# Mutating a nanobody against an Mth938-like domain-containing protein

Target, an Mth938-like domain-containing protein from Alphaproteobacteria: MRSVPEVSERFLPERALIDSYGNGGFRFAGMSHQGSLLILADGMHAWRPGRFADVGLADFATVLSAGKQPAFLLFGTGATMHLPSPHLMQAFAEAGTALEAMTTGAAVRTYNILLAEKRDVAAALLAVELAR

Starting nanobody, numbered sequentially along its chain: QVQLVESGGGVVQAGGSLRLSCAASGSLRGVFKFAWYRQAPGNVRRLVAAIYVIIDKINYEDSVRGRFTISRDNAENTVSLQMNSLKPEDTAIYYCNVRRLSPSGNTLETSWGQGTQVTVSS

In silico complex, binder last:
Amino acid sequence: MRSVPEVSERFLPERALIDSYGNGGFRFAGMSHQGSLLILADGMHAWRPGRFADVGLADFATVLSAGKQPAFLLFGTGATMHLPSPHLMQAFAEAGTALEAMTTGAAVRTYNILLAEKRDVAAALLAVELAR
Amino acid sequence: QVQLVESGGGVVQAGGSLRLSCAASGSLRGVFKFAWYRQAPGNVRRLVAAIYVIIDKINYEDSVRGRFTISRDNAENTVSLQMNSLKPEDTAIYYCNVRRLSPSGNTLETSWGQGTQVTVSS
């Protein structure tokens, strides 16, 4: 039996600027969230993986199977930049969603700039201990 | 659309240098990233170096850090990769890559060059 894609716990019904990150979490909209963060058109969500090595295709199920997929996703891979697996890249290509991997710090800065410009930006951000 | 023309590939002995150049033309508004990728035989295409324009940041693959330098010339719309201290394992087809935000800002549009061969003999 094929499992239904996991729906991550949603903290906000809309996107928010990320005020700070580090110590394994993110601060936004007057809140502190411990752990990784998934940001989609419908808000800010908890994201399961803690480290790049733990990331699998299933962790993007809500991105890839949603009725209204984002046009692109910023993937913050942690303290250092990691290249997504060929299988992940293929899944995103088939879905028509561009995947852009960068360090979590770079992804946070890029996300905030694009959101402030009122752009439709999605992000999957692995938490890090130290903000750069 | 963006058109990309690479040049500068060739055969060089280990320890040598090459400079790759990528001339970009067409609609260059909203450029998100200029990058060089490479693909060795039997392997997938992998990032070598990128300029993330929107945050003004340069990133390098670990194996080339300190040996390769990516740069751009805004007046000429060219992106270059200076490759020093070349090793046989740097042998690959090198591809220029541009990603730009569409005018609506909701799509990352990707353009690739045709590739230029770099062969490093031992």
């Amino acid at each position: 039996m094929r499992s239904v894609p996991e729906v991550s716990e949603r903290f906000l019904p809309e996107r928010a600027l990320i005020d700070s990150y580090g110590n394994g979490g993110f601060r936004f909209a007057g809140m502190s969230h411990q752990g990784s963060l998934l940001i989609l058109a419908d808000g800010m969500h908890a994201w399961r993986p803690g480290r790049f090595a733990d990331v699998g295709l299933a962790d993007f199920a809500t991105v890839l199977s949603a009725g209204k997929q984002p046009a692109f996703l910023l993937f913050g891979t942690g303290a250092t930049m990691h290249l997504p697996s060929p299988h992940l890249m293929q899944a995103f290509a088939e879905a028509g969603t561009a995947l852009e991997a960068m360090t979590t710090g770079a992804a946070v800065r890029t996300y905030n700039i694009l959101l402030a410009e009122k752009r439709d930006v999605a992000a999957a951000l692995l938490a890090v201990e130290l903000a750069r | 659309q963006v058109q990309l023309v690479e040049s500068g590939g060739g055969v060089v002995q280990a320890g040598g240098s090459l400079r790759l150049s990528c001339a970009a033309s067409g609609s260059l508004r909203g450029v998100f990233k200029f990058a060089w990728y490479r693909q060795a035989p039997g392997n997938v295409r992998r990032l070598v170096a990128a300029i993330y324009v929107i945050i003004d940041k340069i990133n390098y693959e670990d194996s080339v850090r300190g040996r390769f330098t990516i740069s751009r010339d805004n007046a000429e719309n060219t992106v270059s990769l200076q490759m020093n201290s070349l090793k046989p394992e740097d042998t690959a087809i090198y591809y220029c890559n541009v990603r730009r935000l569409s005018p609506s800002g909701n799509t990352l549009e990707t353009s690739w060059g045709q590739g230029t061969q770099v062969t490093v003999s031992s």

All structures and binding effects here are computed, not measured.

## Round 1: F32I, S102R, N106L

The starting nanobody is the first template, the design that mutations are made on and compared with. Its F32 rests on target L74, E100, M102 and T110, S102 grazes target R119, and N106 lies against target D120. What is the binding outcome of F32I, S102R and N106L together?

Result: Predicted binding is greatly impaired, and the template stays. No reliable complex emerges. Losing the well-surrounded F32 ring is a plausible cause, but the three effects cannot be separated.

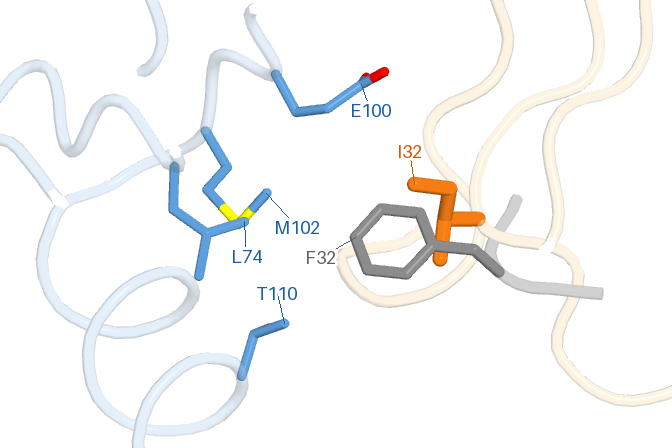
F32I beside target L74, E100, M102 and T110, with the old side chain gray, the new one orange and target residues blue. Throughout, dashed lines are the polar contacts of just the one model drawn; a bond that most other predictions lack is treated as absent in the text.

## Round 2: K33R, L101Y, S102G

Binder K33 forms a salt bridge with target E100, L101 touches target F72, and S102 brushes target R119. Do K33R, L101Y and S102G bring a gain of affinity?

Result: No, predicted affinity falls sharply, and the mutations are dropped. The variant cannot be placed on the target with confidence. Bulkier side chains at 33 and 101 may fit poorly, or glycine may loosen the CDR3 loop.

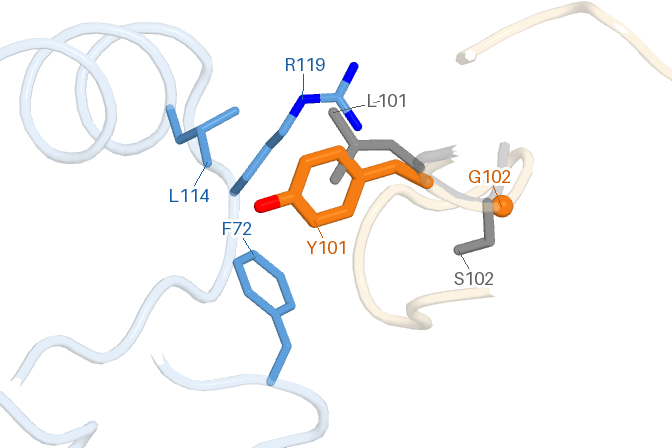
L101Y and S102G laid onto the template's pose, with target F72, L114 and R119.

## Round 3: L101F

Binder L101, in CDR3, sits against target F72. Will L101F, which swaps a branched side chain for a ring, let the binder engage the target more strongly?

Result: No, it is predicted to bind far less strongly, so the template keeps leucine. The ring retains target F72 and also reaches L114 and R119. These contacts do not explain the loss, and show that touching more residues need not help.

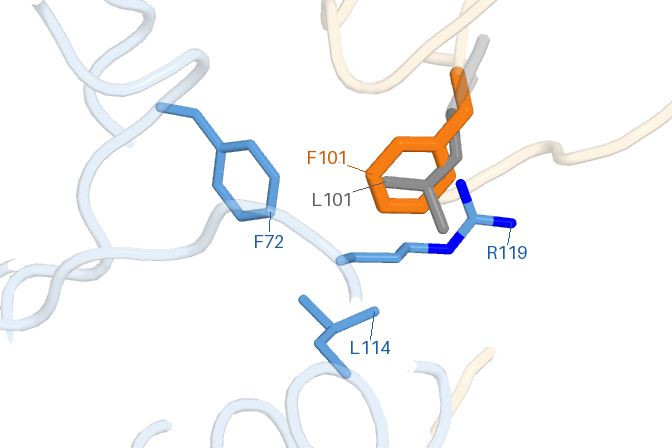
L101F with target F72, L114 and R119.

## Round 4: I55S, R99W, N106H

Binder I55, in CDR2, lies on the target helix bearing A106, R109 and T110. In CDR3, R99 pairs with target E100 and hydrogen-bonds to the backbone of target L99, while N106 meets target D120. How do I55S, R99W and N106H change affinity?

Result: They are predicted to lower it greatly and are discarded. No dependable pose emerges. Serine offers the helix little nonpolar surface and tryptophan cannot form a salt bridge, so either could contribute.

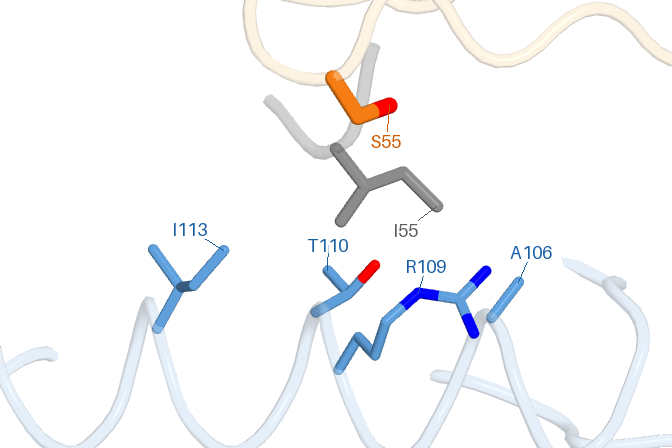
I55S laid onto the template's pose, with target A106, R109, T110 and I113.

## Round 5: K33T, Y52F, L101F, N106R

Binder K33 pairs with target E100. Binder Y52 touches target E100 and M102 and hydrogen-bonds to E100 and the target's A101 backbone. Binder L101 and N106 meet target F72 and D120, respectively. Would K33T, Y52F, L101F and N106R hurt the binder's grip?

Result: Yes, modelled binding weakens severely, leaving the template unchanged. The new contacts are uncertain. L101F is already costly alone on this template, and removing a charge and a hydroxyl beside target E100 may add to that.

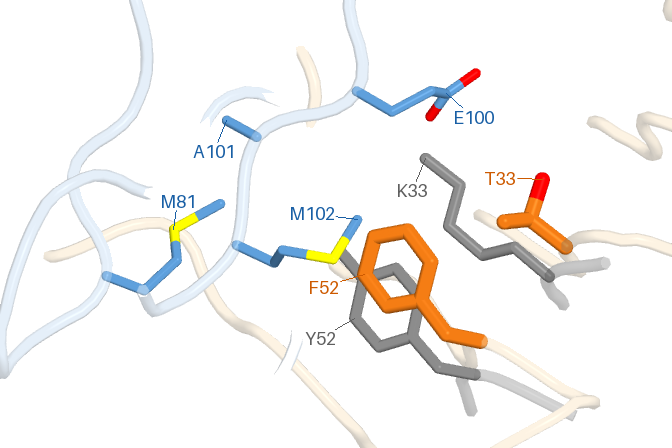
Y52F and K33T with target M81, E100, A101 and M102.

## Round 6: I54L

Binder I54, in CDR2, nestles against I113 and L114 on the target helix. How would you characterise the binding outcome of I54L?

Result: Predicted binding is essentially unchanged, and the template keeps isoleucine. Leucine holds target L114 but loses I113. This nonpolar patch appears to accept either of these equally sized hydrophobic residues.

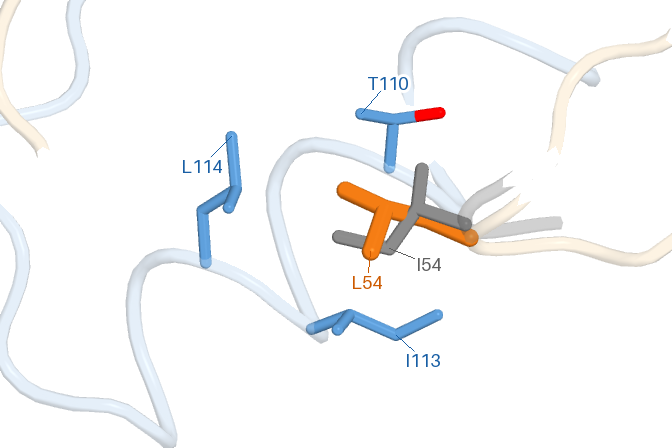
I54L with target T110, I113 and L114.

## Round 7: K33R, K57D, R99Y, N106H

Binder K33 and R99 both pair with target E100, K57 sits near the similarly charged target R109, and N106 touches target D120. Is K33R with K57D, R99Y and N106H a gain-of-affinity combination?

Result: No, it reduces predicted affinity and is set aside. R33 keeps the bridge to target E100 and D57 forms one with target R109, but Y99 merely rests against E100 and H106 only skims target A71 and D120. Binder L47 and S102 gain contacts with target L83 and R119, respectively. Losing the charge at 99 may outweigh these additions.

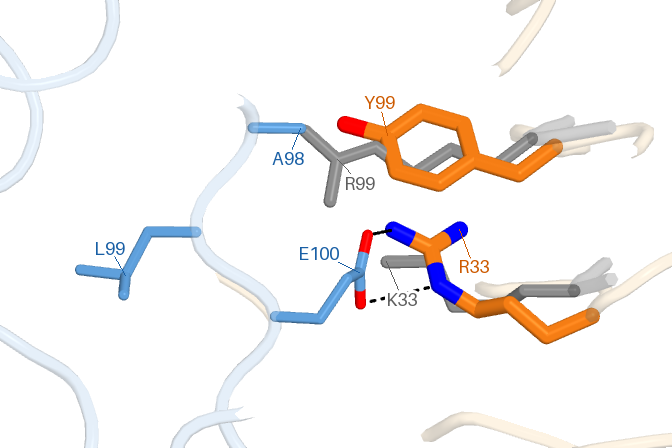
R99Y and K33R with target A98, L99 and E100.

## Round 8: R99I

Binder R99 holds the target through E100 and the L99 backbone. Will R99I alone let the binder engage more strongly?

Result: No, far less strongly in the prediction, so arginine stays. No convincing bound arrangement is found. Isoleucine's side chain offers neither charge nor hydrogen bonds, which suggests that the polar link from 99 is an anchor.

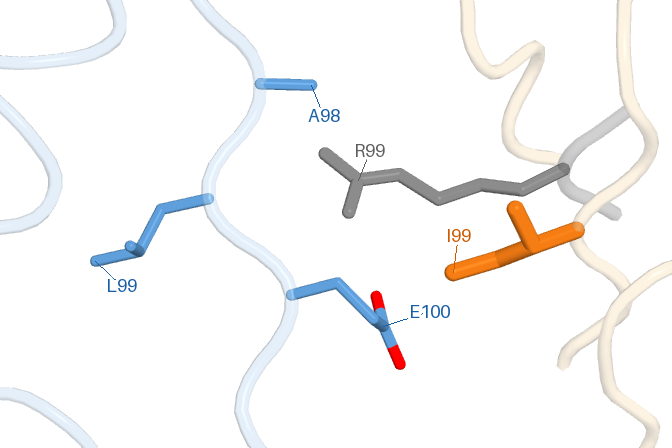
R99I with target A98, L99 and E100.

## Round 9: Y52I, I54W, N106P

Binder Y52 engages target E100, A101 and M102, I54 meets target I113 and L114, and N106 touches target D120. What do Y52I, I54W and N106P do to affinity?

Result: They are expected to lower it steeply, and none is kept. The binding mode is unresolved. A lost ring at 52, excess bulk at 54 or a proline constraining CDR3 could each be responsible.

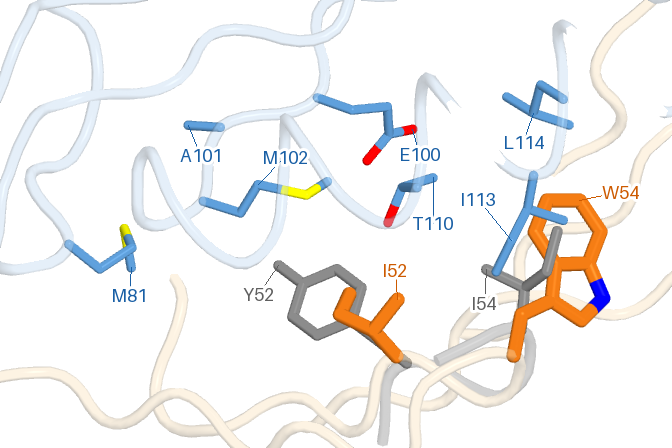
I54W and Y52I with target M81, E100, A101, M102, T110, I113 and L114.

## Round 10: K57E

Binder K57, in CDR2, places its positive charge close to target R109. Would K57E hurt the binder's grip?

Result: No, it improves predicted binding, and this variant becomes the template. E57 forms a salt bridge with target R109. Turning repulsion into attraction probably explains the gain, even though binder F32, Y52 and I54 lose their packing against target M102, E100 and L114, respectively. The similar bridge in round 7 may have been masked by the accompanying mutations.

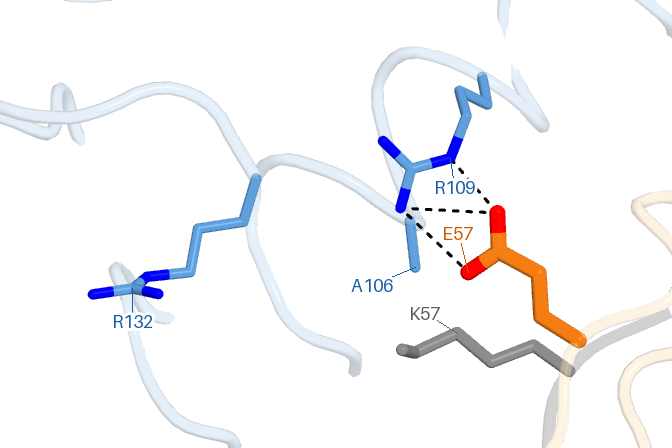
K57E with target A106, R109 and R132.

## Round 11: T107G

Binder T107, in CDR3, leans on target A71. What binding outcome follows from T107G, which removes the side chain?

Result: Computed binding is about the same, and threonine remains. Glycine only brushes target A71 and F72, so the threonine's contact with this target loop seems to contribute little.

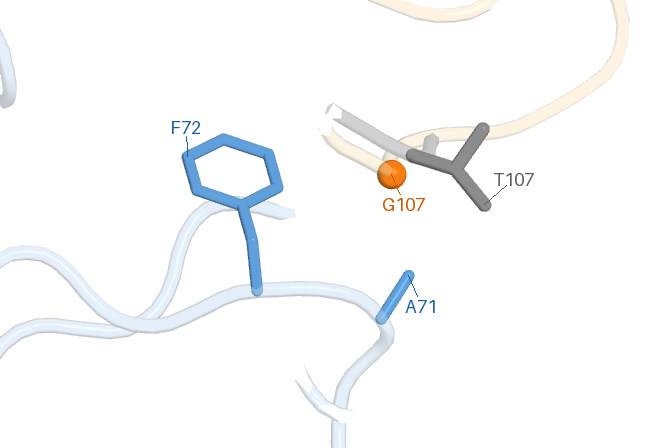
T107G with target A71 and F72.

## Round 12: I55V, G105Q, L108I

Binder I55 covers target A106, R109 and T110, G105 grazes target F72 and R119, and L108 lies against target F72 and A98. Are I55V, G105Q and L108I a gain-of-affinity set?

Result: No, predicted affinity drops heavily, and the template stands. There is no trustworthy pose to inspect. Even conservative changes at 55 and 108 might spoil a close fit, or the loop may need glycine's flexibility at 105.

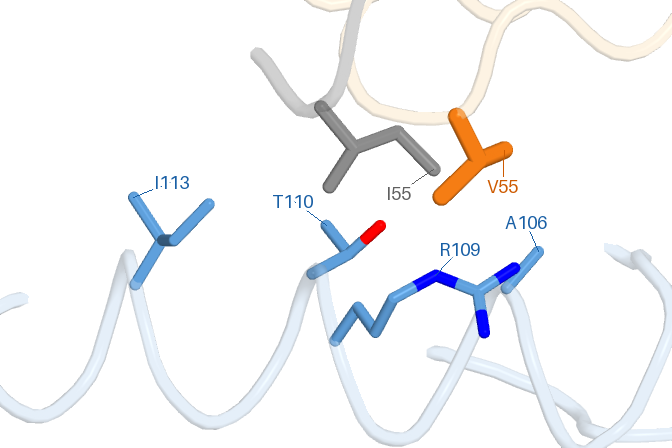
I55V with target A106, R109, T110 and I113.

## Round 13: I55L, N59F, L101F, L108A

Binder I55 sits on target A106, R109 and T110, and N59 just reaches target M81. Binder L101 meets target F72 and R119, while L108 meets target F72 and A98. Will I55L, N59F, L101F and L108A strengthen engagement?

Result: No, modelled engagement is much weaker, and all are dropped. The complex is too uncertain to read. Positions 55 and 108 change in round 12 too, hinting that their shapes matter, although neither is tested alone.

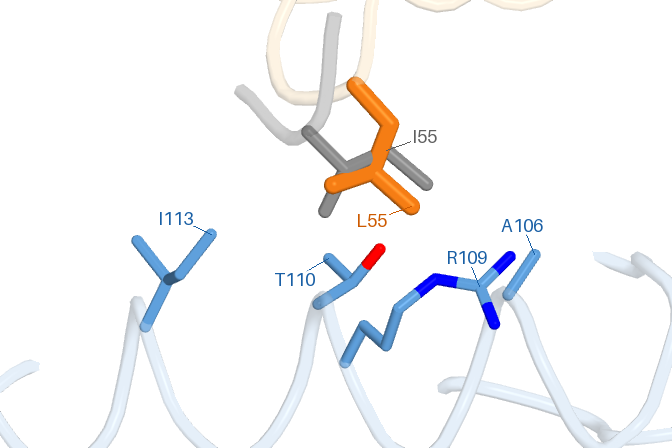
I55L with target A106, R109, T110 and I113.

## Round 14: N106R

In this template, binder N106 makes only glancing contact with target A71, F72 and D120. How does N106R change affinity?

Result: It lowers predicted affinity and is not adopted. Arginine skims the same residues without forming a salt bridge to target D120. Binder Y52 and L101 gain packing against target E100 and L114, respectively, so the contacts leave the decline unexplained.

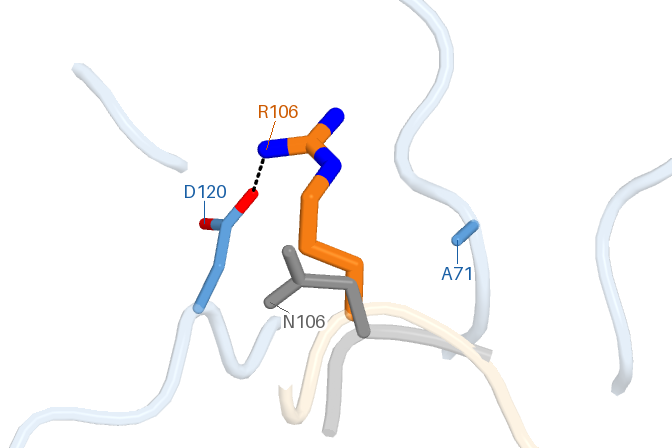
N106R with target A71 and D120.

## Round 15: I54R, R99K, N106M, L108V

Binder I54 touches target I113, and R99 links to target L99 and E100. Binder N106 skims target A71, F72 and D120, while L108 rests on target F72 and A98. Would I54R, R99K, N106M and L108V loosen the binder's grip?

Result: Yes, predicted binding weakens greatly, and the template is retained. No credible pose is obtained. A charge at 54 facing a nonpolar patch is one suspect, and the shorter side chain at 108 is another.

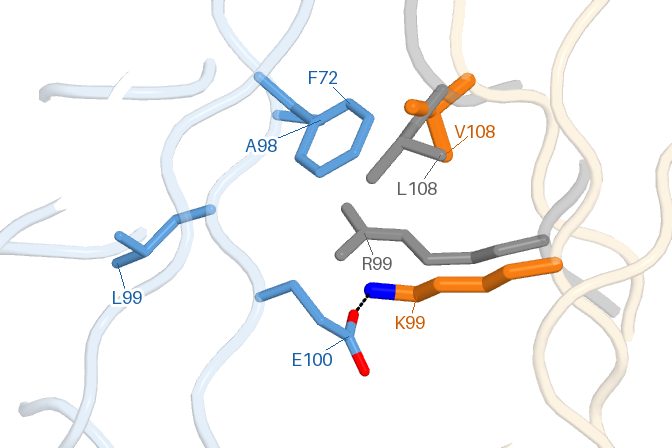
L108V and R99K with target F72, A98, L99 and E100.

## Round 16: Y52F, R99K, P103R

Binder Y52 now rests on target M102, R99 bonds with target E100 and the L99 backbone, and P103 has no consistent target contact. How would you characterise the outcome of Y52F, R99K and P103R?

Result: Predicted binding is greatly improved, and all three join K57E in the template. F52 stays on target M102, K99 gives up the backbone bond but packs and pairs with target E100, and R103 finds no regular partner.

Elsewhere, binder L47 gains target L83, and binder N59 settles against target M81 and hydrogen-bonds to the target's T103 backbone, while binder K33 loses its packing against E100. A small resettling of the interface may underlie the gain, but no single mutation can be credited.

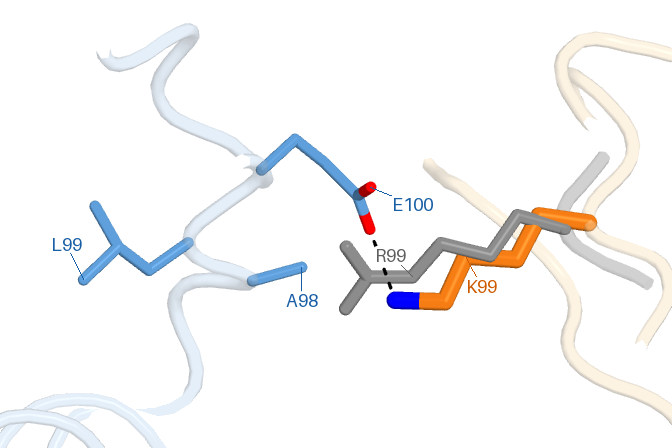
R99K with target A98, L99 and E100.

## Round 17: N59H, L101K, S104N, N106S

Binder N59 touches target M81 and M102 and bonds to the target's T103 backbone. Binder L101 meets target F72, S104 brushes target R119, and N106 now hydrogen-bonds to the backbone of target D120. Do N59H, L101K, S104N and N106S raise affinity?

Result: No, computed affinity is far lower, and they are rejected. Both backbone bonds vanish, H59 keeps only target M81, and N104 has no stable contact. K101 trades target F72 for a bridge to target E117 but lies against the positive R119. Binder V44 and R46 also lose target P86 and L83, respectively. Lost bonds, lost packing and repulsion may all contribute.

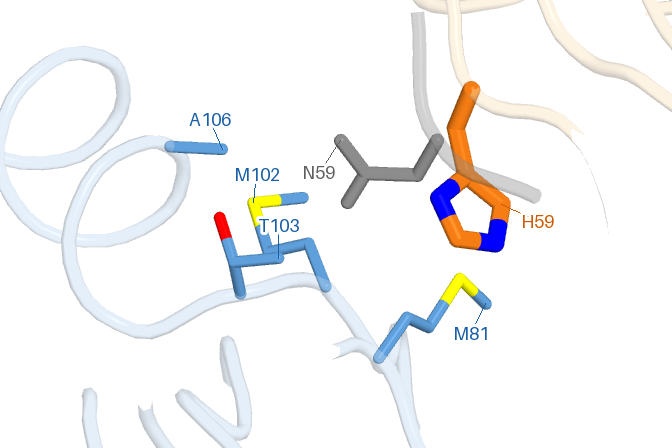
N59H with target M81, M102, T103 and A106.

## Round 18: I54L, I58A, L101F, N106R

Binder I54 touches target I113, I58 has no lasting target contact, L101 meets target F72, and N106 bonds to the target's D120 backbone. Will I54L, I58A, L101F and N106R let the binder engage more strongly?

Result: Yes, predicted binding is stronger, and this becomes the template. L54 reaches target I113 and L114, and F101 spreads over target F72, L114 and R119. R106 only grazes target A71 and F72, and A58 stays clear. Binder R65 gains a hydrogen bond to the target's M81 backbone, while binder F32 and I55 lose target T110.

L101F and N106R are each unfavorable alone on earlier templates, so their effects may depend on the surrounding sequence, or the other mutations may compensate.

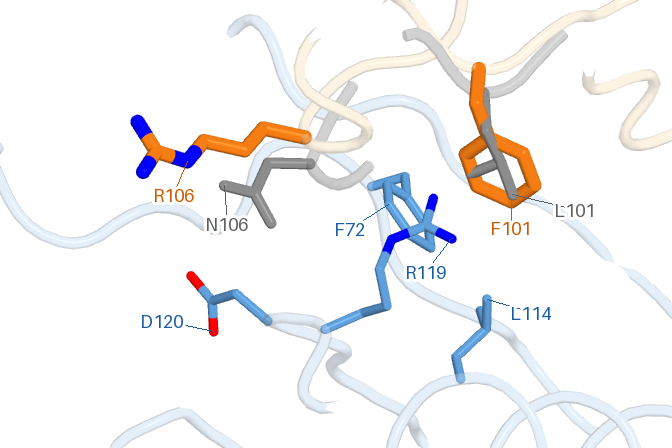
L101F and N106R with target F72, L114, R119 and D120.

## What this target wants from a binder

The best design comes from round 18. It carries Y52F, I54L, K57E, I58A, R99K, L101F, P103R and N106R, and is predicted to bind far better than the start, with a confidently modelled interface.

Final sequence: QVQLVESGGGVVQAGGSLRLSCAASGSLRGVFKFAWYRQAPGNVRRLVAAIFVLIDEANYEDSVRGRFTISRDNAENTVSLQMNSLKPEDTAIYYCNVKRFSRSGRTLETSWGQGTQVTVSS

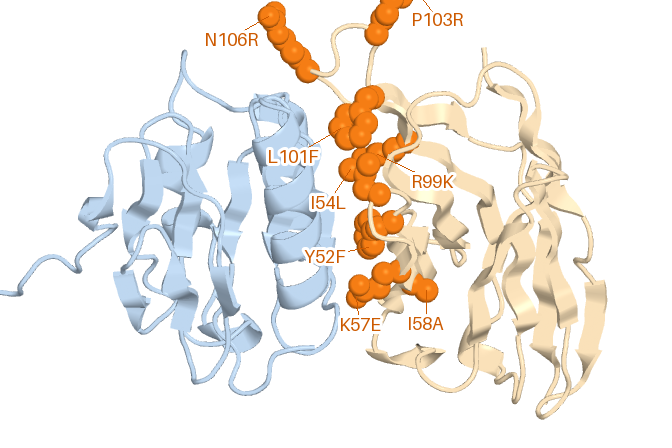
The final complex, with the target pale blue, the binder pale orange and side chains that differ from the start as orange spheres.

The predictions favor matched charges: lysine at binder 33 and lysine or arginine at 99 facing target E100, and glutamate at 57 facing target R109. Single mutations support this directly at 57 and 99.

Around these pairs, they favor nonpolar packing. Binder F32 and F52 cover the target strands at L74 and M102, leucine or isoleucine at 54 and isoleucine at 55 line the target helix, and binder F101 and L108 meet target F72. Binder N59 adds a hydrogen bond to the target backbone, and framework residues including R46, L47 and R65 hold the target stretch from T80 to P86.

The predictions argue against an uncharged residue at binder 99 or a positive one at 57 and, less certainly, against charges at 54 and 101. The side chain at 107 seems dispensable, while phenylalanine at 101 and arginine at 106 are favored only as part of the final combination.